Q: What is the target, and where does the antibody Fv sit?

A: It is a carrier domain-containing protein from Paenibacillus. The site is mostly helical, with hydrophobic residues such as Phe38, Leu41 and Leu60 among several acidic ones. All structures and binding changes here are computed predictions, not measurements.

Q: The target sequence is MDESAVKETVIRSLEDVLEKKIPSIEECNLINEGLDSFKLLNLLVLLEEELNFEFEDHDLAPENFTTLAAFMNMLSKYNVDTS

The starting parent sequence is VH: EVQLQESGPSLVKPSQTLSLTCSVTGDSRSDYGISWIRKFPGNKLEYMGYILGEFPPDYHPSLKSRISITRDTSKNQYYLQLNSVTTEDTATYYCASAIFKVWGAGTTVTVSS VL: DIVLTQSPATLSVTPGDSVSLSCRASQSVKFYVHWYQQKSHESPRLLIKYKNTAVSGIPSRFSGSGSGTDFTLSINSVETEDFGMYFCQQFYEDPLTFGGGTKLEIK

Predicted starting complex, target first:
């Protein structure tokens, strides 16, 4: 339940930052969908507020942001809150 | 315990290319998101750009035609190139981690003939 | 570009005073404001994230507030180590921009 709510928040935030719906978001490469370095910075800021936690610099590696699955796996180490 | 250190020339002539290096130490990871920021005389800060891995770099629009940010993962180093400098590029240049939590000590560059 | 206007430009105080530093954005940046401290001969240090979230290790006398266009950094009972420059920054819109800074100095 908590993981599902977090996933919905991440998907909403990705689509918001990318300014489009992504029907294949569970399988796609996010770089191919338009995620660049600035959009990534904006996403990180948005998620820290939305999920009430603080990213550690060590986890901000590019492999953590190429797919939704990688992103969710990295987030699983944090105690996030969907408020 | 991630540490960042800028290096490069302290004096560059107008119309030349300014080249700076940011070296990352204190962590076993070799691929960081790195931003470049500069502080002008008079204490004005300007974000210059950001690079994370293979993601396309982000550049400040006013610099886009003459800036390049690149990396060498084998050395855990990140590079700033600024072409066609003028005296208005005189500043202290910093590199910083992804969301600006860790900053380097800064390196002062003077552009003068 | 979103312009951040900090006021006052200089604030002269005695240790023990409580102070407020203002940052006003030219358009709404929601809650996407960070605050930095820069002491003489040092690099900037992140104090407050997202208007009001103190970074780990920052003294509790620092706090942030505001939203939209008006943001405040408050220092309750200034200590001698607090003198220096304070900058706000917005993360809401590309390009990221900084305020012009407020110098906090001893009276």
């Amino acid at each position: 339940m908590d993981e599902s709510a977090v996933k919905e928040t991440v998907i909403r935030s990705l689509e918001d930052v990318l300014e489009k719906k992504i029907p294949s978001i569970e399988e796609c490469n996010l770089i191919n969908e338009g995620l660049d370095s600035f959009k990534l910075l904006n996403l990180l800021v948005l998620l820290e507020e939305e999920l009430n936690f603080e990213f550690e610099d060590h986890d901000l590696a590019p492999e953590n942001f190429t797919t939704l699955a990688a992103f969710m796996n990295m987030l699983s180490k944090y105690n996030v809150d969907t408020s | 315990e991630v540490q960042l250190q800028e290096s490069g020339p302290s004096l560059v002539k107008p119309s030349q290319t300014l080249s700076l290096t940011c070296s990352v130490t204190g962590d076993s990871r070799s691929d960081y998101g790195i931003s470049w920021i500069r502080k002008f005389p008079g204490n004005k800060l300007e974000y210059m750009g950001y690079i994370l891995g293979e993601f396309p770099p982000d550049y400040h629009p006013s610099l886009k035609s003459r800036i390049s940010i690149t990396r060498d993962t084998s050395k855990n180093q990140y590079y700033l190139q600024l072409n066609s400098v003028t005296t208005e590029d005189t500043a202290t240049y910093y590199c910083a981690s992804a969301i600006f939590k860790v900053w380097g000590a800064g390196t002062t560059v003077t552009v003068s003939s | 570009d979103i312009v951040l206007t900090q006021s006052p430009a200089t604030l002269s105080v005695t240790p023990g005073d409580s102070v407020s530093l203002s940052c006003r954005a030219s358009q709404s940046v929601k809650f996407y404001v960070h605050w930095y401290q820069q002491k003489s001969h040092e690099s900037p240090r992140l104090l407050i994230k997202y208007k009001n979230t103190a970074v780990s290790g920052i003294p509790s006398r620092f706090s942030g507030s505001g939203s939209g266009t008006d943001f405040t950094l408050s220092i309750n009972s200034v200590e001698t180590e607090d003198f220096g420059m304070y900058f706000c920054q917005q993360f809401y819109e590309d390009p990221l921009t900084f305020g012009g800074g407020t110098k906090l100095e001893i009276k």

How are residues named?

A: Numbering is sequential along each chain. Antibody residues are marked heavy or light; the rest are the target's.

Q: Light Tyr92 grazes Asn42, and light Asp94 rests on Phe38. Are arginine and proline in their respective places likely to reinforce the interaction?

A: Yes, likely reinforced, and this becomes the parent sequence. Arginine forms a salt bridge with Glu19 and a hydrogen bond to Asp16's backbone, while proline keeps the Phe38 contact. Both plausibly suit their neighbors, so neither gets sole credit.

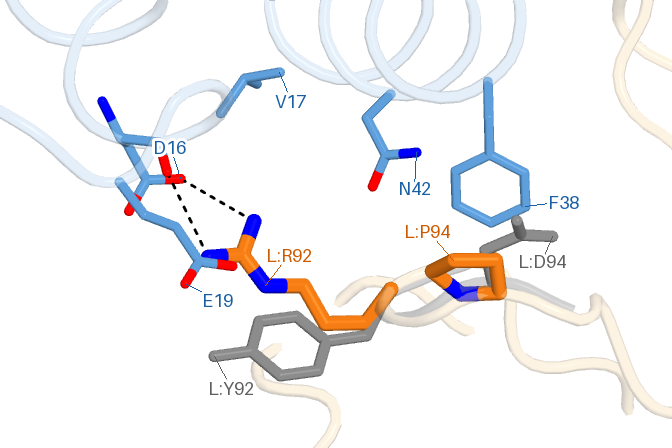
Light Arg92 and Pro94 near Glu19 and Phe38, with old side chains gray, new ones orange and target residues blue. Only one of the repeated predictions is pictured each time, with dashes for its possible hydrogen bonds; the text counts only contacts that most of the models share.

Q: Heavy Glu54 skims Pro62. How does isoleucine in its place alter the interaction?

A: It is predicted to diminish, so the parent stays. Isoleucine contacts Ile31 and Pro62, but heavy Phe55 loses Pro62 and Phe65, perhaps a poor trade.

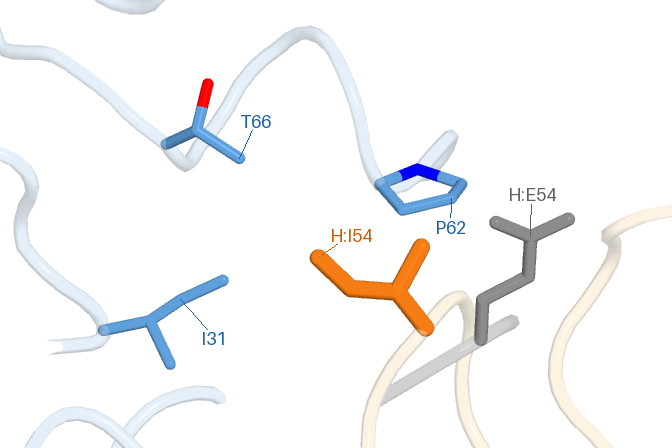
Isoleucine replacing heavy Glu54, near Ile31 and Pro62.

Q: Heavy Tyr32 touches Asp57, heavy Leu52 touches Leu40 and Leu60, and heavy Phe100 touches Leu41. Briefly: asparagine, arginine and methionine in their places, and binding?

A: Predicted to impair it; the parent stays. Asparagine gains backbone hydrogen bonds and reaches Leu60, but arginine keeps only Leu40 and methionine has no stable partner. Hydrophobic packing may suffer.

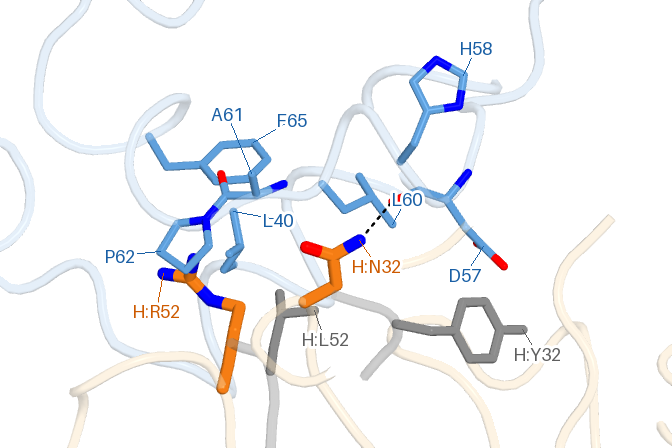
Heavy Asn32 and Arg52 near Leu40, Asp57 and Leu60.

Q: Light Tyr32 hydrogen-bonds to Asp16, light Lys51 pairs with Glu50, and light Phe91 covers Val45. Would tryptophan, alanine and serine in their places reinforce the interaction?

A: No, likely undermined, and none is kept. Tryptophan lies against Val17 and Asn42, but all three of those earlier contacts vanish, which may explain it.

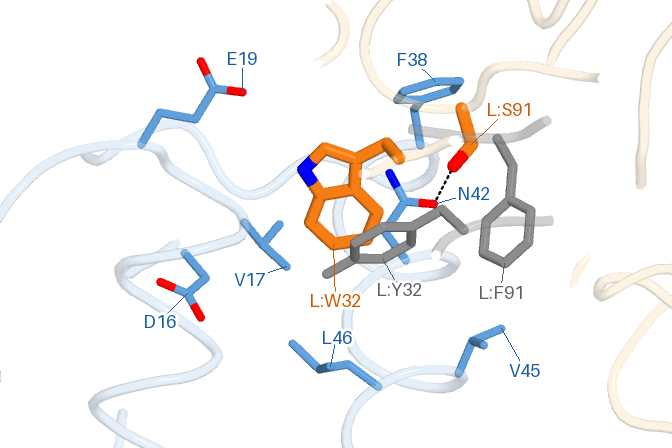
Light Trp32 and Ser91 near Val17, Asn42 and Val45.

Q: Heavy Lys101 pairs with Glu48 and Glu54. What does arginine in its place do, with lysine in place of heavy Glu54, beside Pro62?

A: The predicted interaction is diminished, leaving the parent unchanged. Neither newcomer holds a contact, so positive charge alone seems insufficient.

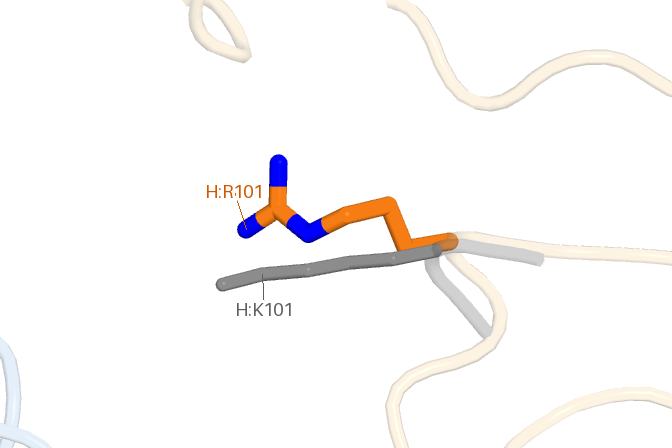
Arginine replacing heavy Lys101, with no target residue close enough to draw.

Q: Heavy Tyr50 touches Ser37 and Leu41, heavy Phe55 sits among Ile31, Leu40, Pro62 and Phe65, and heavy Ile99 meets Val45. Phenylalanine, tryptophan and lysine in their places, and binding?

A: Predicted to improve it; all three enter the parent sequence. Phenylalanine adds Phe38. Tryptophan adds Leu35, Asp36 and a hydrogen bond to Leu60's backbone. Lysine takes over the Glu48 salt bridge from heavy Lys101. Fuller packing and charge pairing may both contribute.

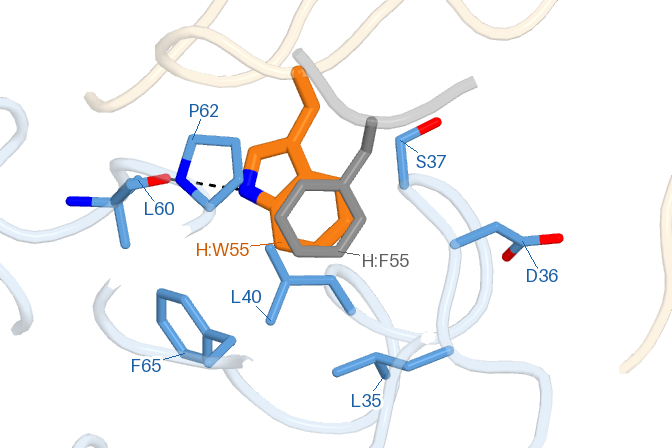
Tryptophan replacing heavy Phe55, near Leu35, Leu40 and Leu60.

Q: Is aspartate in place of heavy Lys99, Glu48's partner, likely to reinforce the interaction?

A: No, likely undermined severely, so lysine stays. Aspartate touches Val45, but the salt bridge is gone and the acidic neighborhood probably repels it.

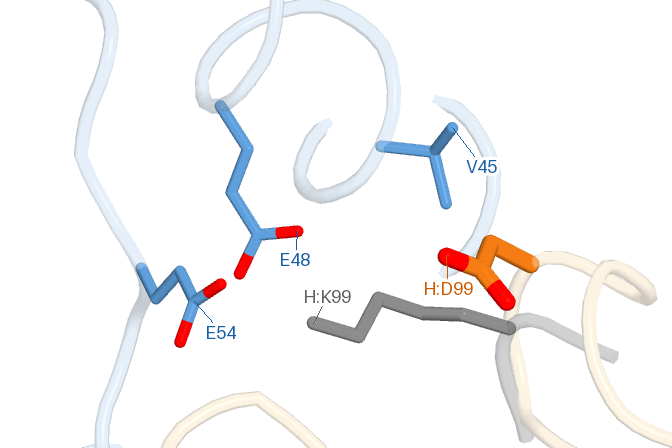
Aspartate replacing heavy Lys99, near Val45 and Glu48.

Q: Heavy Asp58 touches Phe38, light Tyr32 meets Asp16 and Asn42, and light Phe91 covers Val45. How do lysine, leucine and tyrosine in their places alter the interaction?

A: It is predicted to diminish, and the parent stands. Lysine pairs with Asp36, but leucine finds no partner, tyrosine leaves Val45 and light Arg92 loses Asp16. Those losses apparently outweigh the gain.

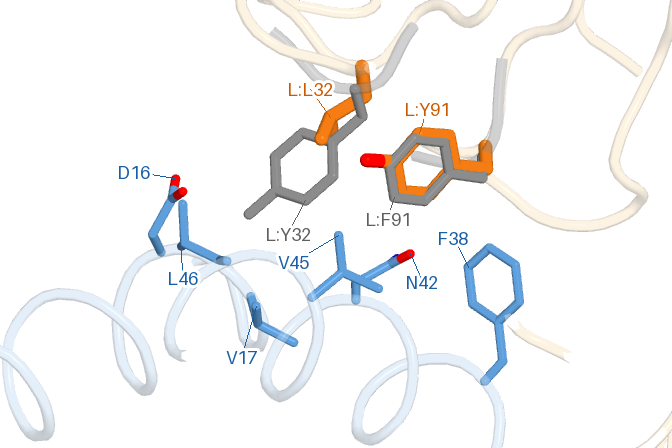
Light Leu32 and Tyr91 near Asp16, Asn42 and Val45.

Q: Heavy Trp55 contacts a broad patch, and light Phe91 touches Val45. Leucine and tyrosine in their places, and binding?

A: Predicted to impair it; neither is kept. Tyrosine retains Val45 here, while leucine reaches only Ile31 and Pro62, suggesting an underfilled patch.

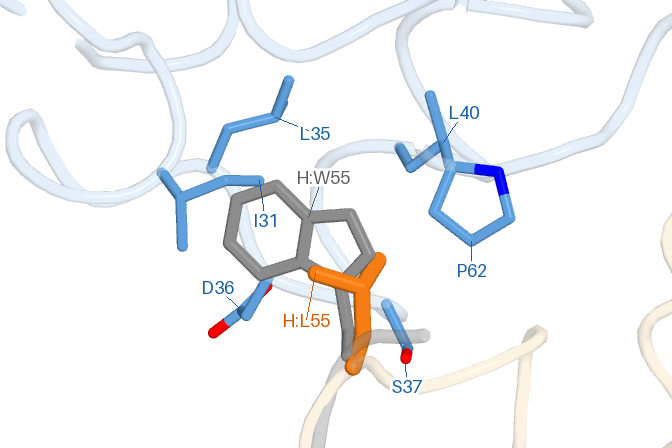
Leucine replacing heavy Trp55, near Ile31 and Pro62.

Q: Heavy Tyr32 spans Leu44, Phe55, Asp57 and Leu60, light Phe91 touches Val45, and light Leu96 touches Phe38. Would isoleucine, leucine and phenylalanine in their places reinforce the interaction?

A: No, likely undermined; the parent stays. Phenylalanine keeps Phe38, but isoleucine retains only Leu60 and leucine misses Val45. The lost rings may matter.

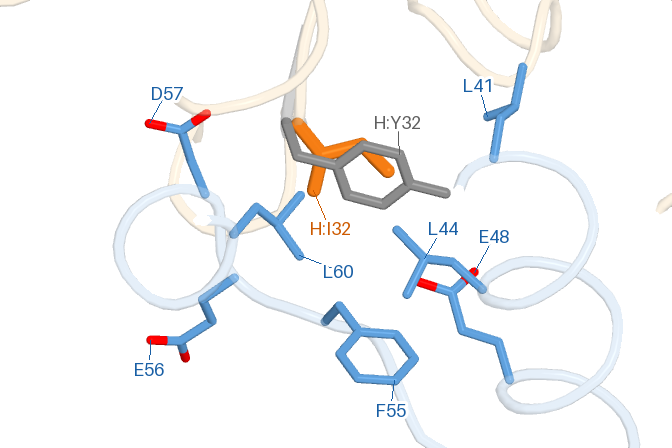
Isoleucine replacing heavy Tyr32, near Leu44 and Leu60.

Q: How does isoleucine in place of light Leu96, against Phe38, alter the interaction?

A: It is predicted to be enhanced, and the mutation joins the parent sequence. Isoleucine touches the same ring, so the contacts don't explain the gain.

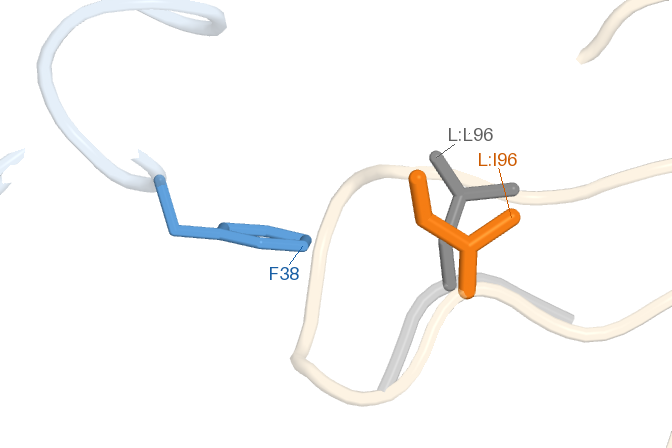
Isoleucine replacing light Leu96, beside Phe38.

Q: Heavy Phe50 touches Ser37, Phe38 and Leu41, light Tyr32 touches Asn42, and light Glu93 lies near Glu19. Leucine, histidine and glycine in their places, and binding?

A: Predicted to impair it, so the parent stands. Glycine removes a like-charge pairing, but leucine keeps only Leu41 and histidine hardly reaches Asn42. Thinner packing is a plausible cause.

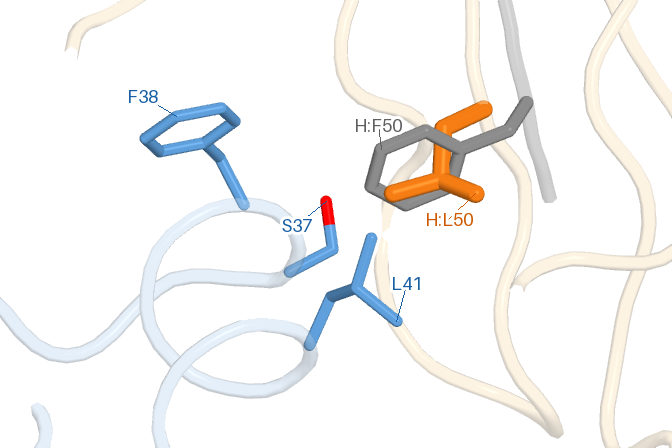
Leucine replacing heavy Phe50, near Ser37, Phe38 and Leu41.

Q: Is tyrosine in place of heavy Phe50 alone, at those same three contacts, likely to reinforce the interaction?

A: No, likely undermined; phenylalanine stays. Tyrosine keeps the packing and adds hydrogen bonds to the Ser37 and Phe38 backbone. Burying its hydroxyl may cost more than these repay.

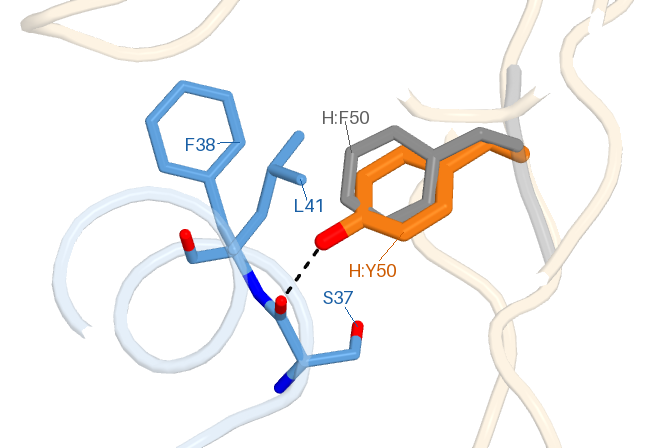
Tyrosine replacing heavy Phe50, near Ser37, Phe38 and Leu41.

Q: Heavy Asp31 and heavy Phe100 have no stable contacts. What do asparagine and glutamate in their places do, alongside that same tyrosine mutation?

A: The predicted interaction is greatly diminished, and none is kept. Asparagine gains a backbone hydrogen bond with Asp57, but tyrosine no longer packs against Phe38 or Leu41. Glutamate finds no partner and may be unwelcome near an acidic target.

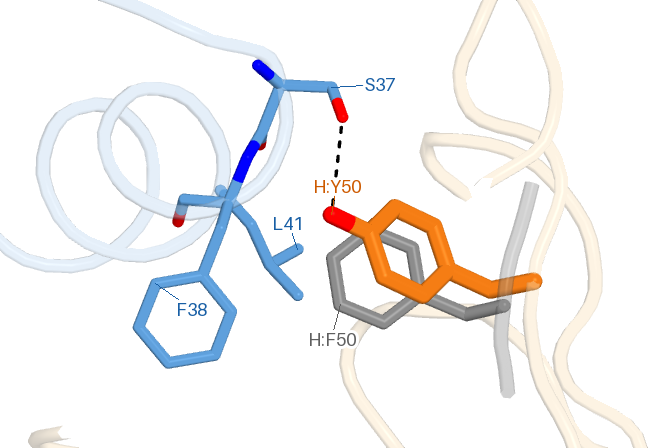
Heavy Tyr50 near Ser37, Phe38 and Leu41.

Q: Light Tyr32, light Phe91 and light Ile96 touch Asn42, Val45 and Phe38, respectively. Phenylalanine, histidine and lysine in their places, and binding?

A: Predicted to impair it sharply; the parent stays. Phenylalanine adds Leu46, but histidine loses Val45, and lysine puts a probably costly charge against Phe38.

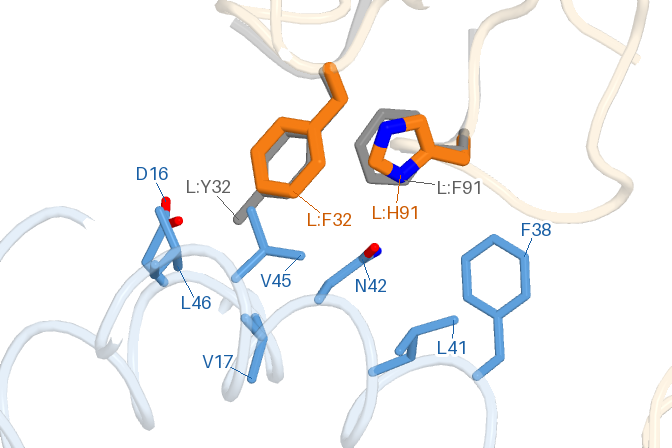
Light Phe32 and His91 near Asn42, Val45 and Leu46.

Q: Heavy Trp55 hydrogen-bonds to Leu60's backbone, light Phe91 covers Val45, and light Pro94 meets Phe38. Would phenylalanine, serine and leucine in their places reinforce the interaction?

A: No, likely undermined, so the parent stands. Leucine keeps Phe38 and serine bonds to Asn42, but losing Val45 and tryptophan's hydrogen bond may outweigh that.

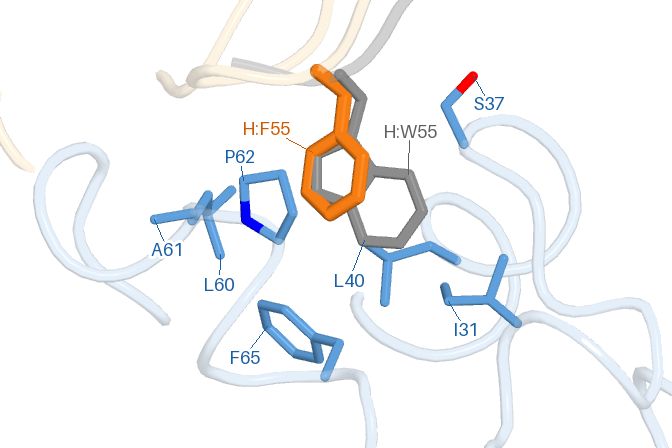
Phenylalanine replacing heavy Trp55, near Leu40, Leu60 and Pro62.

Q: Heavy Tyr32 spans Leu44 and its neighbors, heavy Leu52 touches Leu40 and Leu41, and heavy Asp58 touches Phe38. How do arginine, histidine and threonine in their places alter the interaction?

A: It is predicted to diminish greatly; none is kept. Arginine pairs with Asp57, histidine shifts to Leu44 and Leu60, and threonine bonds to Ser37. These seem poor substitutes for the earlier packing.

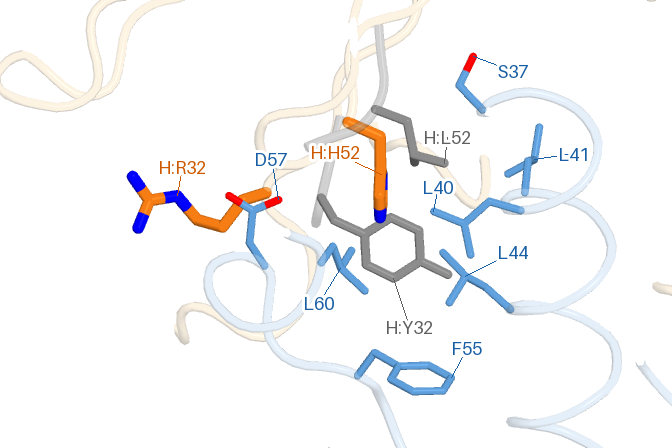
Heavy Arg32 and His52 near Leu44, Asp57 and Leu60.

Q: Heavy Ser30 touches Glu54, heavy Phe50 touches Phe38, and light Arg92 pairs with Asp16 and Glu19. Asparagine, tyrosine and asparagine in their places, and binding?

A: Predicted to impair it heavily; the parent stays. Heavy Asn30 bonds to Phe55's backbone, but tyrosine loses its Phe38 packing and light Asn92 forfeits both salt bridges, probably a substantial cost.

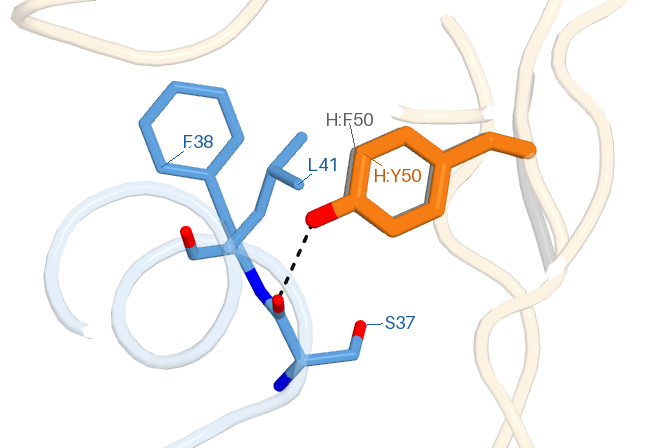
Heavy Tyr50 beside Ser37, Phe38 and Leu41.

Q: Which design is best overall?

A: The parent carrying heavy Phe50, Trp55 and Lys99 with light Arg92, Pro94 and Ile96. Its predicted binding is far better than the start's, with a confidently modelled interface.

Its sequence is VH: EVQLQESGPSLVKPSQTLSLTCSVTGDSRSDYGISWIRKFPGNKLEYMGFILGEWPPDYHPSLKSRISITRDTSKNQYYLQLNSVTTEDTATYYCASAKFKVWGAGTTVTVSS VL: DIVLTQSPATLSVTPGDSVSLSCRASQSVKFYVHWYQQKSHESPRLLIKYKNTAVSGIPSRFSGSGSGTDFTLSINSVETEDFGMYFCQQFREPPITFGGGTKLEIK

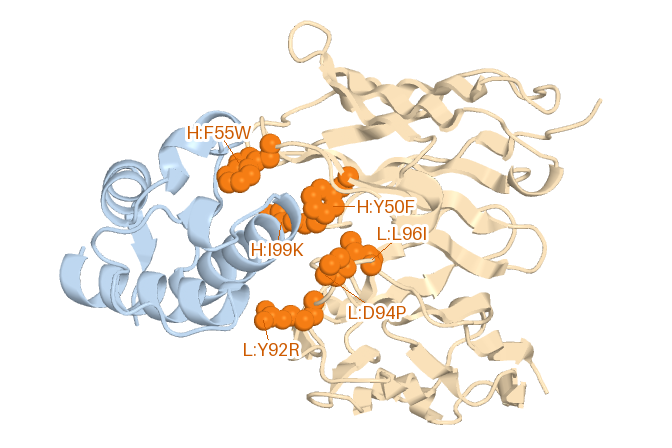
The final complex, with the target pale blue, the binder pale orange and changed side chains as orange spheres.

Q: What does this target want from a binder?

A: The predictions favor rings over its hydrophobic surface: heavy Trp55 near Leu40 and Pro62, heavy Phe50 on Phe38 and Leu41, heavy Tyr32 over Leu44 and Leu60, and light Phe91 on Val45. Nonpolar light Pro94 and Ile96 flank Phe38. Positive side chains are favored where they reach acids: heavy Lys99 at Glu48, and light Arg92 at Asp16 and Glu19.

They disfavor aspartate at heavy 99, tyrosine at heavy 50 and isoleucine at heavy 54. Less certainly, since those mutations came in groups, they disfavor shrinking the rings, putting lysine at light 96, or trading packing for polar contacts.